# A Minibinder Against a CobW/HypB/UreG Domain

A phenylalanine on a target helix, just after two prolines, is the landmark of this binding site. It belongs to the CobW/HypB/UreG nucleotide-binding domain-containing protein from Opitutus sp. ER46, paired here with a 72-residue minibinder.

Target sequence: MPYGPGVSGIRAVSSTPSAPESSPPAALAAGPRCLVLTGTARSGKARWLVDEIRRVQAERPGTRCAVLSAELSPADLKQIAQALPEVALHRLFLPCLCCPGAANLPGEAVKLIESARADWLVVELPVVAATGLLAELTAALHWPREFVVCLDPAWAAARAADTLPPFHALLLQSADRVVSVPR

Starting binder: MKYLLKFKNEDETIEVIVNVPSDNGILTDYFKRVKKGDKKAIKDLEESFEDYFANKLGKDPKKFTLESIKEI

Here is the predicted structure of the unmutated complex.
């Protein structure tokens, strides 16, 4: 008799004890995936971004993406909004290049993730400030992150590696991927 | 270390302040070359700010040249 000395048979299942932990759920504590994108306007970064988001959505249907853009032109933002109407698109305002933390990139990233309920965040940063902003994001947030540099191949081919502008040289040293858009 | 960059075209002057961290030897050496008038370093700087002029300010980026640089 499973009920001999007590009520053990009445407990059909063991309690799941995970509820008492005050920590955020593991999925939110790990954070969304983050793709940090930089490159000149000539690099085709806006088109590459559209293509990459479409590729990810095709491979993982239901993935929610948001885009936080610092430097895409109004035309590029319109292109993205038209191509990806379901993607939350927000501007990161950089009041000056000389004011560390002035844009509050980590706070704006969290706010956009929460308001859009996004699984995946793309942060588009200007070449001249991307290294510093990337460091700020990395120090504040422990999200899985990939740093992508979009490079115009004709521009790059015209230069030897030791003649690249120093901002680009620093980006390439840090990049997880270097990409280009076919013309 | 902060630098005041003055860019000029036919019509206007635009000022930009850039903070160069003292522990970044690549950028520190680069801005020293710009201050000395190194033409390649200046051309690279002008090219690096083209998107800033075009996208942030709505201006033709290829008309702006560096007029002066001052440590502040």
């Amino acid at each position: 008799m499973p009920y001999g000395p007590g009520v053990s048979g009445i407990r059909a299942v063991s309690s799941t004890p995970s509820a008492p932990e005050s920590s955020p759920p593991a999925a939110l504590a790990a954070g969304p995936r983050c793709l940090v994108l930089t490159g000149t306007a000539r690099s085709g970064k806006a088109r590459w971004l559209v293509d990459e988001i479409r590729r990810v959505q095709a491979e993982r249907p239901g993935t929610r993406c948001a885009v936080l853009s610092a430097e895409l032109s109004p035309a590029d933002l319109k292109q993205i909004a038209q191509a990806l109407p379901e993607v939350a698109l927000h501007r990161l305002f950089l009041p000056c290049l000389c004011c560390p933390g002035a844009a509050n990139l980590p706070g704006e990233a969290v706010k956009l993730i929460e308001s859009a309920r996004a699984d995946w965040l793309v942060v588009e940063l200007p070449v001249v400030a991307a290294t510093g902003l990337l460091a700020e994001l990395t120090a504040a947030l422990h999200w899985p992150r990939e740093f992508v540099v979009c490079l115009d191949p004709a521009w790059a081919a015209a230069r030897a590696a030791d003649t690249l502008p120093p901002f680009h040289a620093l980006l390439l040293q840090s990049a997880d991927r270097v990409v280009s858009v076919p013309r | 270390m902060k630098y005041l960059l003055k860019f000029k075209n036919e019509d206007e002057t635009i000022e930009v302040i850039v903070n160069v961290p003292s522990d970044n030897g690549i950028l520190t050496d680069y801005f020293k070359r710009v201050k000395k008038g190194d033409k390649k370093a200046i051309k690279d700087l002008e090219e690096s700010f083209e998107d800033y002029f075009a996208n942030k300010l709505g201006k033709d980026p290829k008309k702006f040249t560096l007029e002066s640089i001052k440590e502040i």

All structures and outcomes are computed rather than measured, with each change judged by how a model rates the predicted interface.

Each round alters the current lead, meaning the best design so far, and its substitutions carry forward only if the variant takes the lead. Target residues are labelled as such; all others are the binder's.

## The acidic face of helix 2 and its neighbours

Q: In round 1, what comes of changing Glu47 to Trp and Asp51 to His?

A: The pair is computed to be unfavorable. In the starting design, Glu47 rests against target Trp155, hydrogen-bonds to it and forms a salt bridge with target Arg159, while Asp51 hydrogen-bonds to the backbone of target Ala41. Tryptophan cannot keep that salt bridge, a possible cause, but the variant is not placed reliably enough to read its contacts.

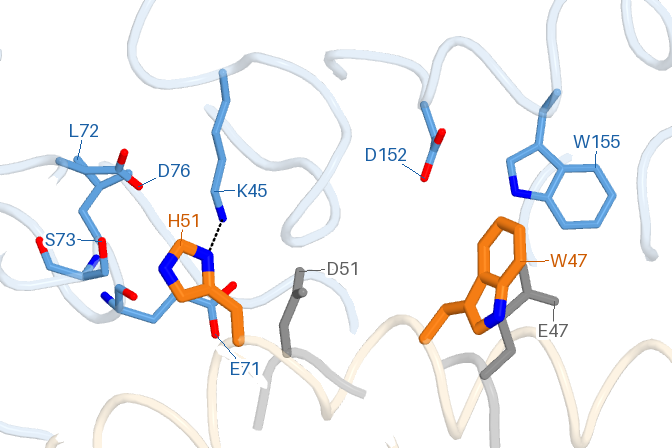
Glu47 to Trp and Asp51 to His near target Glu71 and Trp155, with old side chains gray, new ones orange and target residues blue. In every panel, a dashed line is a polar contact in that particular model; the text goes by what most predictions agree on, which may be fewer bonds.

Q: Round 2 changes Asp44 to Glu. Does one extra methylene matter?

A: Yes, the modelled interaction gets much weaker. Asp44 sits against target Pro165, whereas the glutamate variant has no dependable binding position. Since the charge is unchanged, side-chain length or shape probably matters here.

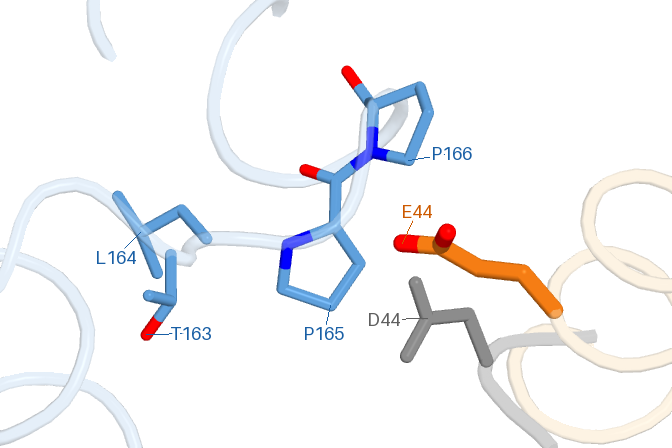
Asp44 to Glu beside target Pro165 and Pro166.

Q: What does Asp51 to Leu do in round 3?

A: Predicted binding is about the same, so Asp51 stays. Leucine gives up the hydrogen bond to target Ala41 but lies against it and target Glu71, removing a close approach of two negative charges. New polar contacts appear at Glu50, Tyr52 and Asn55, and the gains and losses may cancel.

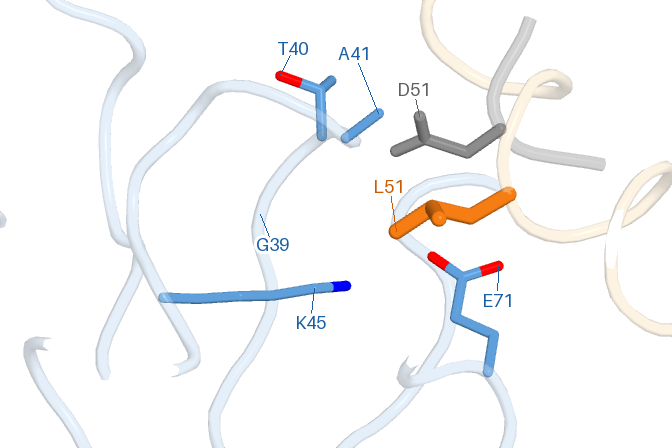
Asp51 to Leu among target Thr40, Ala41 and Glu71.

Q: How do Leu27 to Arg and Glu47 to Gln fare in round 4?

A: Together they are predicted to diminish binding greatly. Leu27, on helix 1, nestles against target Phe167 and Leu170. Putting a charge on that oily patch could hurt, as could losing the Glu47 salt bridge, but the variant's placement is uncertain and neither cause is isolated.

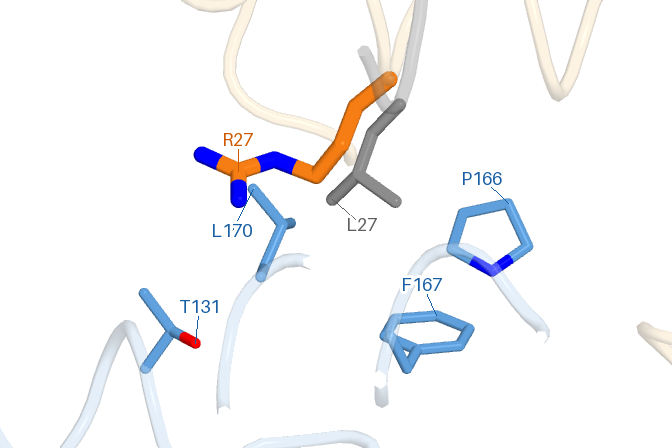
Leu27 to Arg, overlaid on the earlier design's pose, near target Phe167 and Leu170.

Q: Round 5 tries Leu27 to Trp with Asp51 to Phe. What do two aromatic rings bring?

A: The result is computed to be strongly unfavorable, with no trustworthy arrangement of the complex. Tryptophan may be too bulky beside target Phe167 and Leu170, and phenylalanine cannot make the side-chain hydrogen bond to target Ala41, though round 3 tolerates losing that bond.

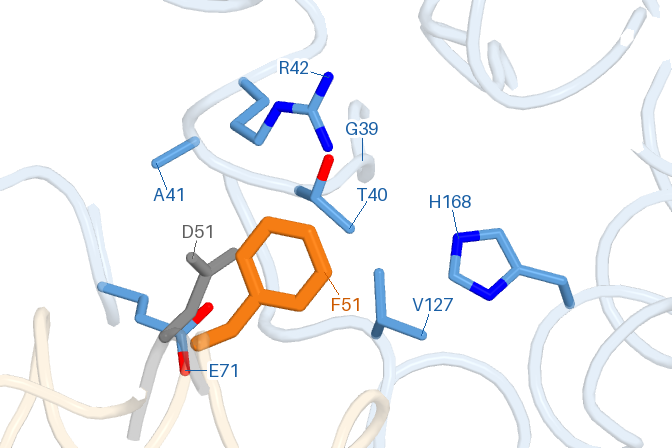
Asp51 to Phe, overlaid on the earlier design's pose, near target Ala41 and Glu71.

Q: What follows from Asn19 to Asp and Glu47 to Arg in round 6?

A: The modelled interaction gets weaker, and the starting design remains the current lead. Asn19 touches target Cys98, but the new contacts cannot be read with confidence. Arginine at 47 would face target Arg159 with a like charge, which may contribute.

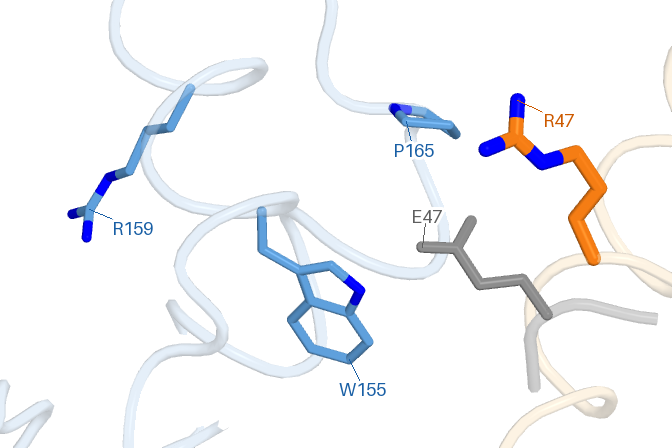
Glu47 to Arg near target Trp155, Arg159 and Pro165.

## Helix 1, the adjoining loop and strand 2

Q: Round 7 combines Asn24 to Gln with Tyr30 to His. What happens?

A: This pair is predicted to boost binding greatly, and the variant becomes the current lead. Asn24 only grazes target Leu170, while the longer glutamine settles against it. His30 keeps tyrosine's contact with target Pro166, which Leu27 and Asp44 now also reach. A closer fit around this target helix is a plausible reason, though neither substitution can be credited alone.

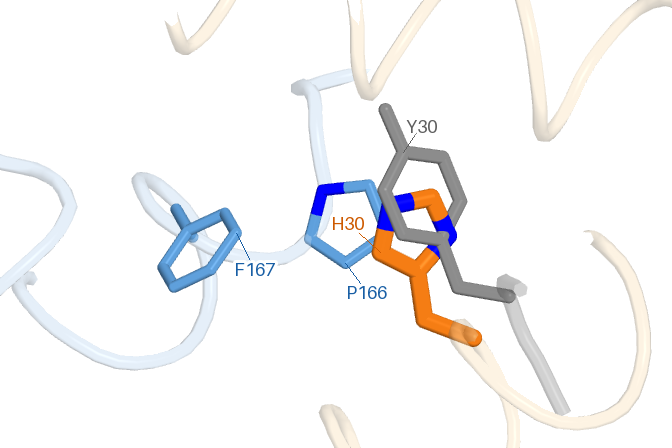
Tyr30 to His beside target Pro166 and Phe167.

Q: In round 8, how does Asn19 to Pro in strand 2 fare?

A: It is computed to be favorable and joins the current lead. The contact with target Cys98 gives way to a faint one with target Leu97, and Lys40 gains a hydrogen bond to the backbone of target Thr163. The local contacts hardly explain the gain; proline may help by restricting the backbone.

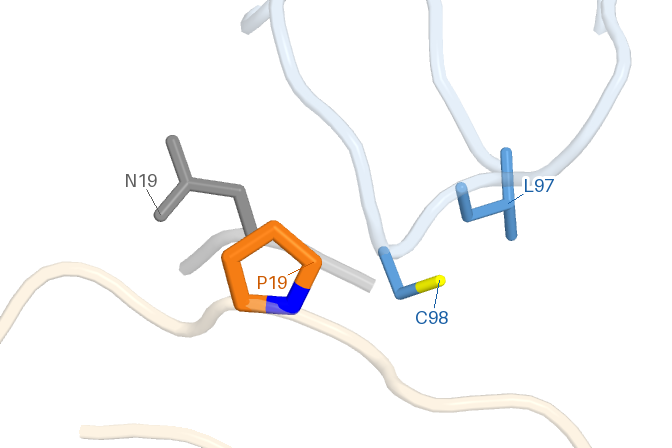
Asn19 to Pro beside target Leu97 and Cys98.

## Along helix 2 and strand 2

Q: What is the effect of Ser48 to Ala in round 9?

A: Removing the hydroxyl is predicted to diminish binding. Alanine still meets target Phe167, and Asn55 gains a contact with target Ser73. However, Ile26 leaves target Leu170, and the hydrogen bonds from Lys40 and Glu47 disappear. A polar group here may help seat the helix.

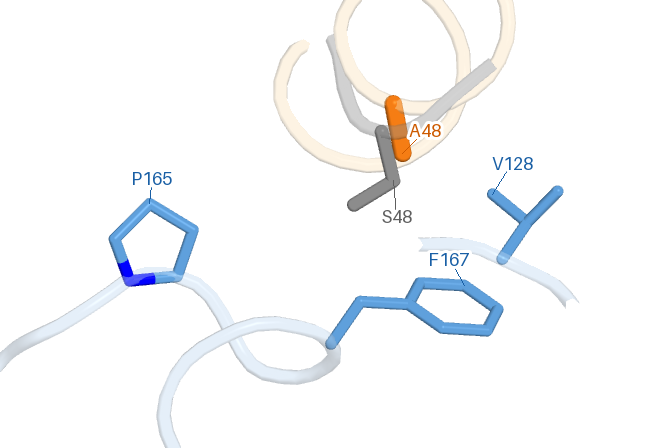
Ser48 to Ala near target Val128, Pro165 and Phe167.

Q: Round 10 pairs Val18 to Leu with Lys56 to Val. Where does that lead?

A: The modelled interaction is essentially unchanged, and neither substitution is kept. Leu18 firms up glancing contacts with target Leu97 and Phe167. Val56 rests on target Glu71 and Leu94, where lysine only brushes the surface. Extra contact evidently does not guarantee a better prediction.

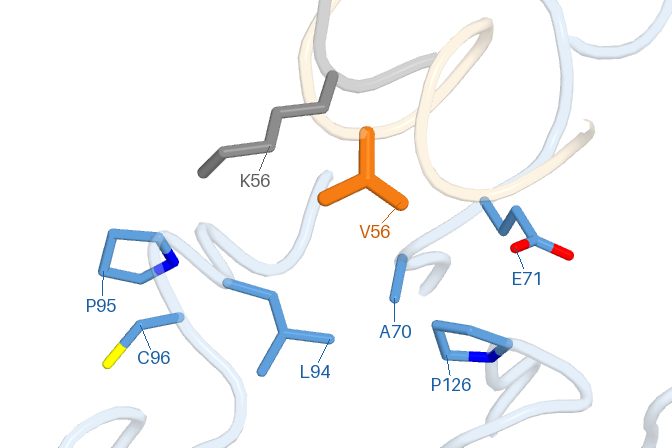
Lys56 to Val near target Glu71, Leu94 and Pro95.

Q: What about Ile17 to Val and Ser48 to Asp in round 11?

A: The pair is computed to be roughly neutral, so the current lead stands. Asp48 still touches target Phe167 and adds hydrogen bonds to its backbone and to target His168. Position 17 loses a backbone hydrogen bond with target Cys98, and Lys40 loses its bond to target Thr163. These changes may offset each other.

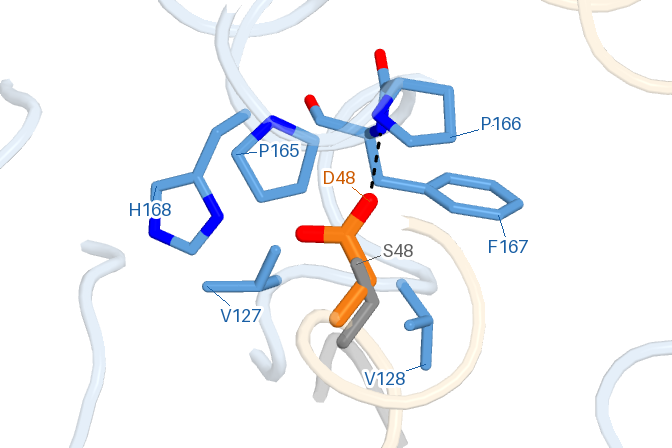
Ser48 to Asp near target Pro165, Phe167 and His168.

Q: Round 12 changes Leu45 to Ala and Asp51 to Leu. How does the design respond?

A: Its modelled interaction gets weaker. Ala45 loses leucine's light touch on target Phe167, Leu51 drops the hydrogen bond to target Ala41, and Glu47 loses its bond to target Trp155. Because Asp51 to Leu alone is neutral in round 3, suspicion falls on Ala45, although that comparison uses an earlier lead.

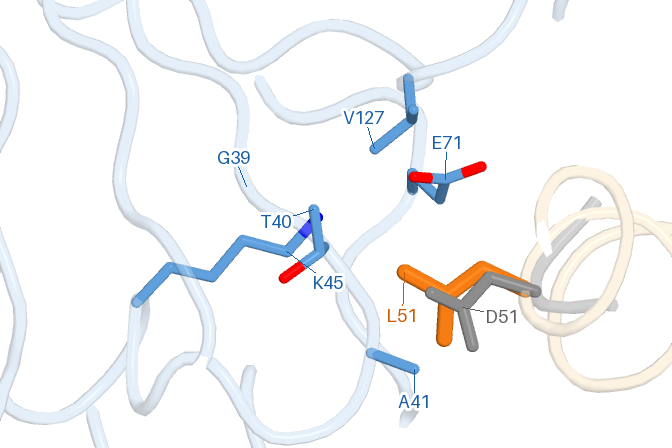
Asp51 to Leu beside target Thr40, Ala41 and Glu71.

## Helix 1 against the target helix

Q: In round 13, what do Ile26 to Leu and Phe31 to Tyr do?

A: They are predicted to diminish binding sharply. Ile26 spans target Pro166, Leu170 and Gln173, of which leucine keeps only Leu170. Tyr31 loses phenylalanine's contact with target Phe167 and merely skims target Val128. The binder shifts, and Glu47 parts from target Trp155. Altered branching, the added hydroxyl or both could be responsible.

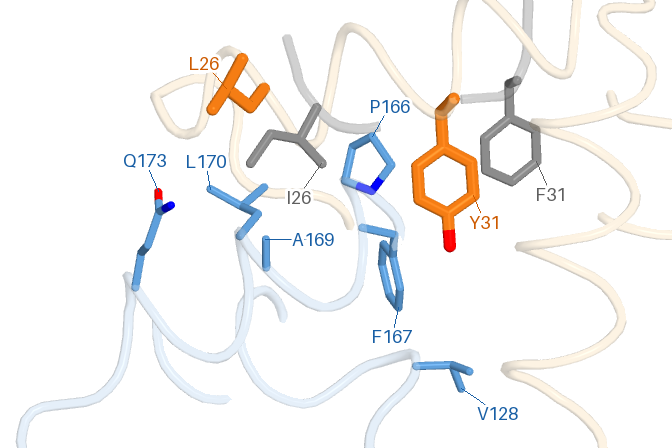
Ile26 to Leu and Phe31 to Tyr near target Pro166, Phe167, Leu170 and Gln173.

Q: Round 14 tries Ile26 to Phe alone. What is the result?

A: It is computed to be highly unfavorable. The ring touches target Ala169 and Gln173 but gives up target Pro166 and Leu170. This spot seems to need isoleucine's shape as well as its hydrophobicity.

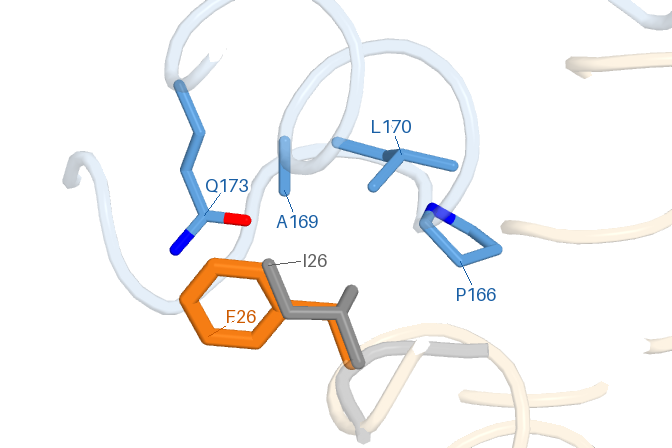
Ile26 to Phe among target Pro166, Ala169, Leu170 and Gln173.

## The C-terminal part of helix 2

Q: How do Phe53 to Leu and Lys56 to Val perform in round 15?

A: The modelled interaction gets stronger, and both enter the current lead. Val56 again meets target Glu71 and Leu94, while Asn55 engages target Ser73 and Arg91, as in the neutral round 10. This time Lys2 also hydrogen-bonds to the backbone of target Cys98. Neither residue at 53 makes a lasting target contact, so any contribution from it is probably indirect.

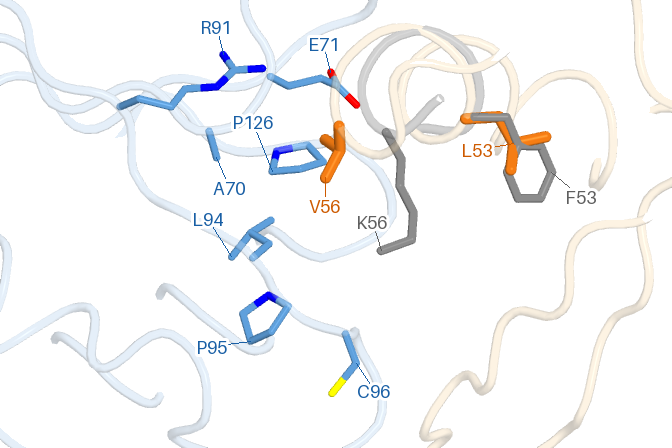
Phe53 to Leu and Lys56 to Val, shown with target Glu71, Arg91 and Leu94.

## The loop, helix 1 and the strands

Q: What does Gln24 to Leu change in round 16?

A: Predicted binding holds about level, and Gln24 stays. Both side chains lie against target Leu170, suggesting that reach matters more here than polarity.

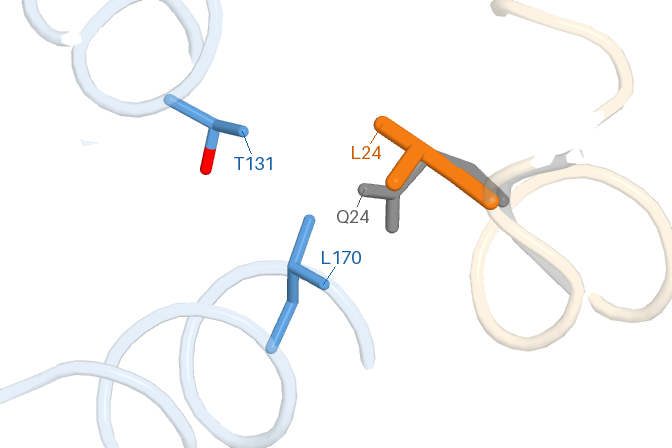
Gln24 to Leu near target Thr131 and Leu170.

Q: Round 17 brings Pro19 to Asp and Leu27 to Phe. With what effect?

A: The combination is computed to be unfavorable. In the current lead, Pro19 sits on target Leu97 and Cys98, and aspartate leaves both. Phe27 trades target Leu170 for target Pro166, while Phe31 loses target Phe167. A charge at a nonpolar patch or crowding by the new ring could explain this.

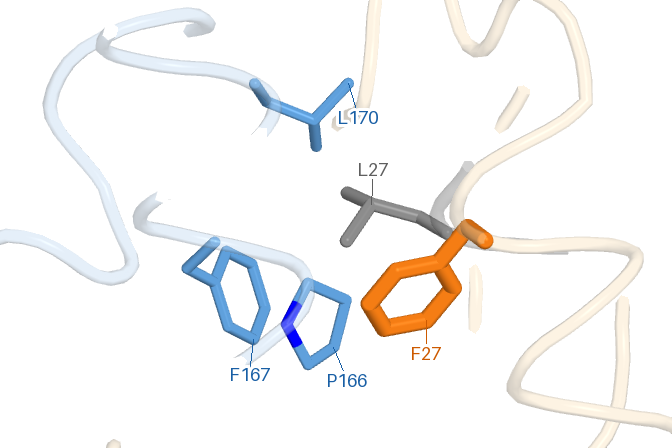
Leu27 to Phe beside target Pro166, Phe167 and Leu170.

Q: In round 18, what comes of Lys2 to Ala and Ile26 to Lys?

A: The two are predicted to diminish binding. Ala2 lacks the hydrogen bond to target Cys98, and Lys26 abandons target Pro166 and Gln173 without finding a stable partner. Asp44 also slips off target Pro165 and Pro166. Either substitution could account for the decline.

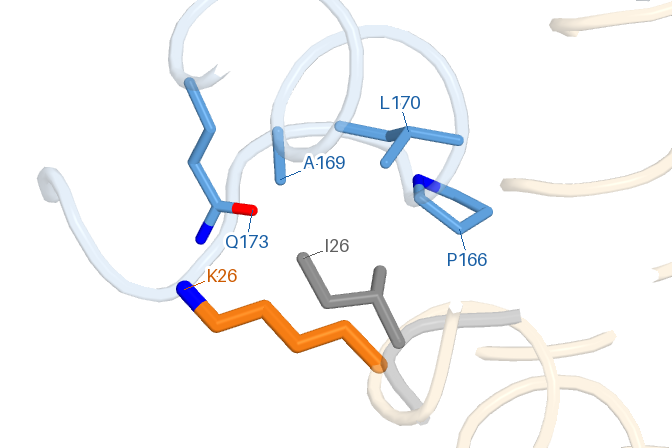
Ile26 to Lys near target Pro166, Leu170 and Gln173.

## The whole interface

The best design is the lead from round 15, predicted to bind far better than the start, with a confidently modelled interface. It carries Asn19 to Pro, Asn24 to Gln, Tyr30 to His, Phe53 to Leu and Lys56 to Val.

Final binder: MKYLLKFKNEDETIEVIVPVPSDQGILTDHFKRVKKGDKKAIKDLEESFEDYLANVLGKDPKKFTLESIKEI

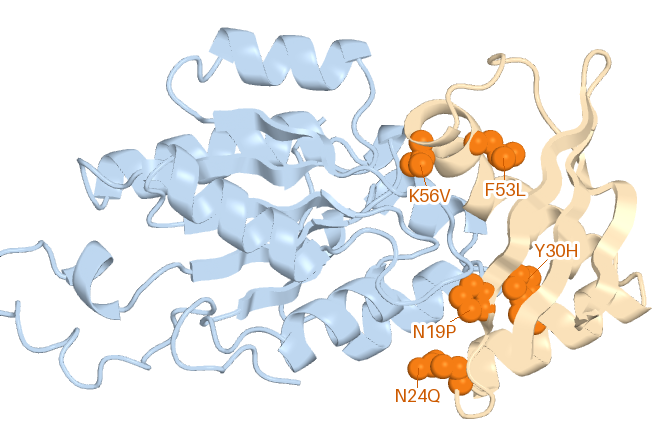
The final complex, with the target pale blue, the binder pale orange and side chains that differ from the start as orange spheres.

The predictions favor a closely fitted, mostly nonpolar cover for target Pro166, Phe167 and Leu170. Ile26, Leu27, His30 and Phe31 supply it, with glutamine or leucine at 24. Ile17, Pro19, Phe49 and Tyr52 extend the cover over target Leu97, Cys98 and Val128.

On helix 2, they favor a short aspartate at 44 and a glutamate at 47, both pairing with target Arg159, and a small polar residue at 48. Position 51 accepts aspartate or, in the starting design, leucine. Val56 is favored in company with Leu53.

The clearest things to avoid are glutamate at 44, phenylalanine at 26 and alanine at 48. The predictions also disfavor replacing Glu47, placing aromatic or positively charged residues at 27, and putting aspartate at 19, though that evidence comes only from paired substitutions.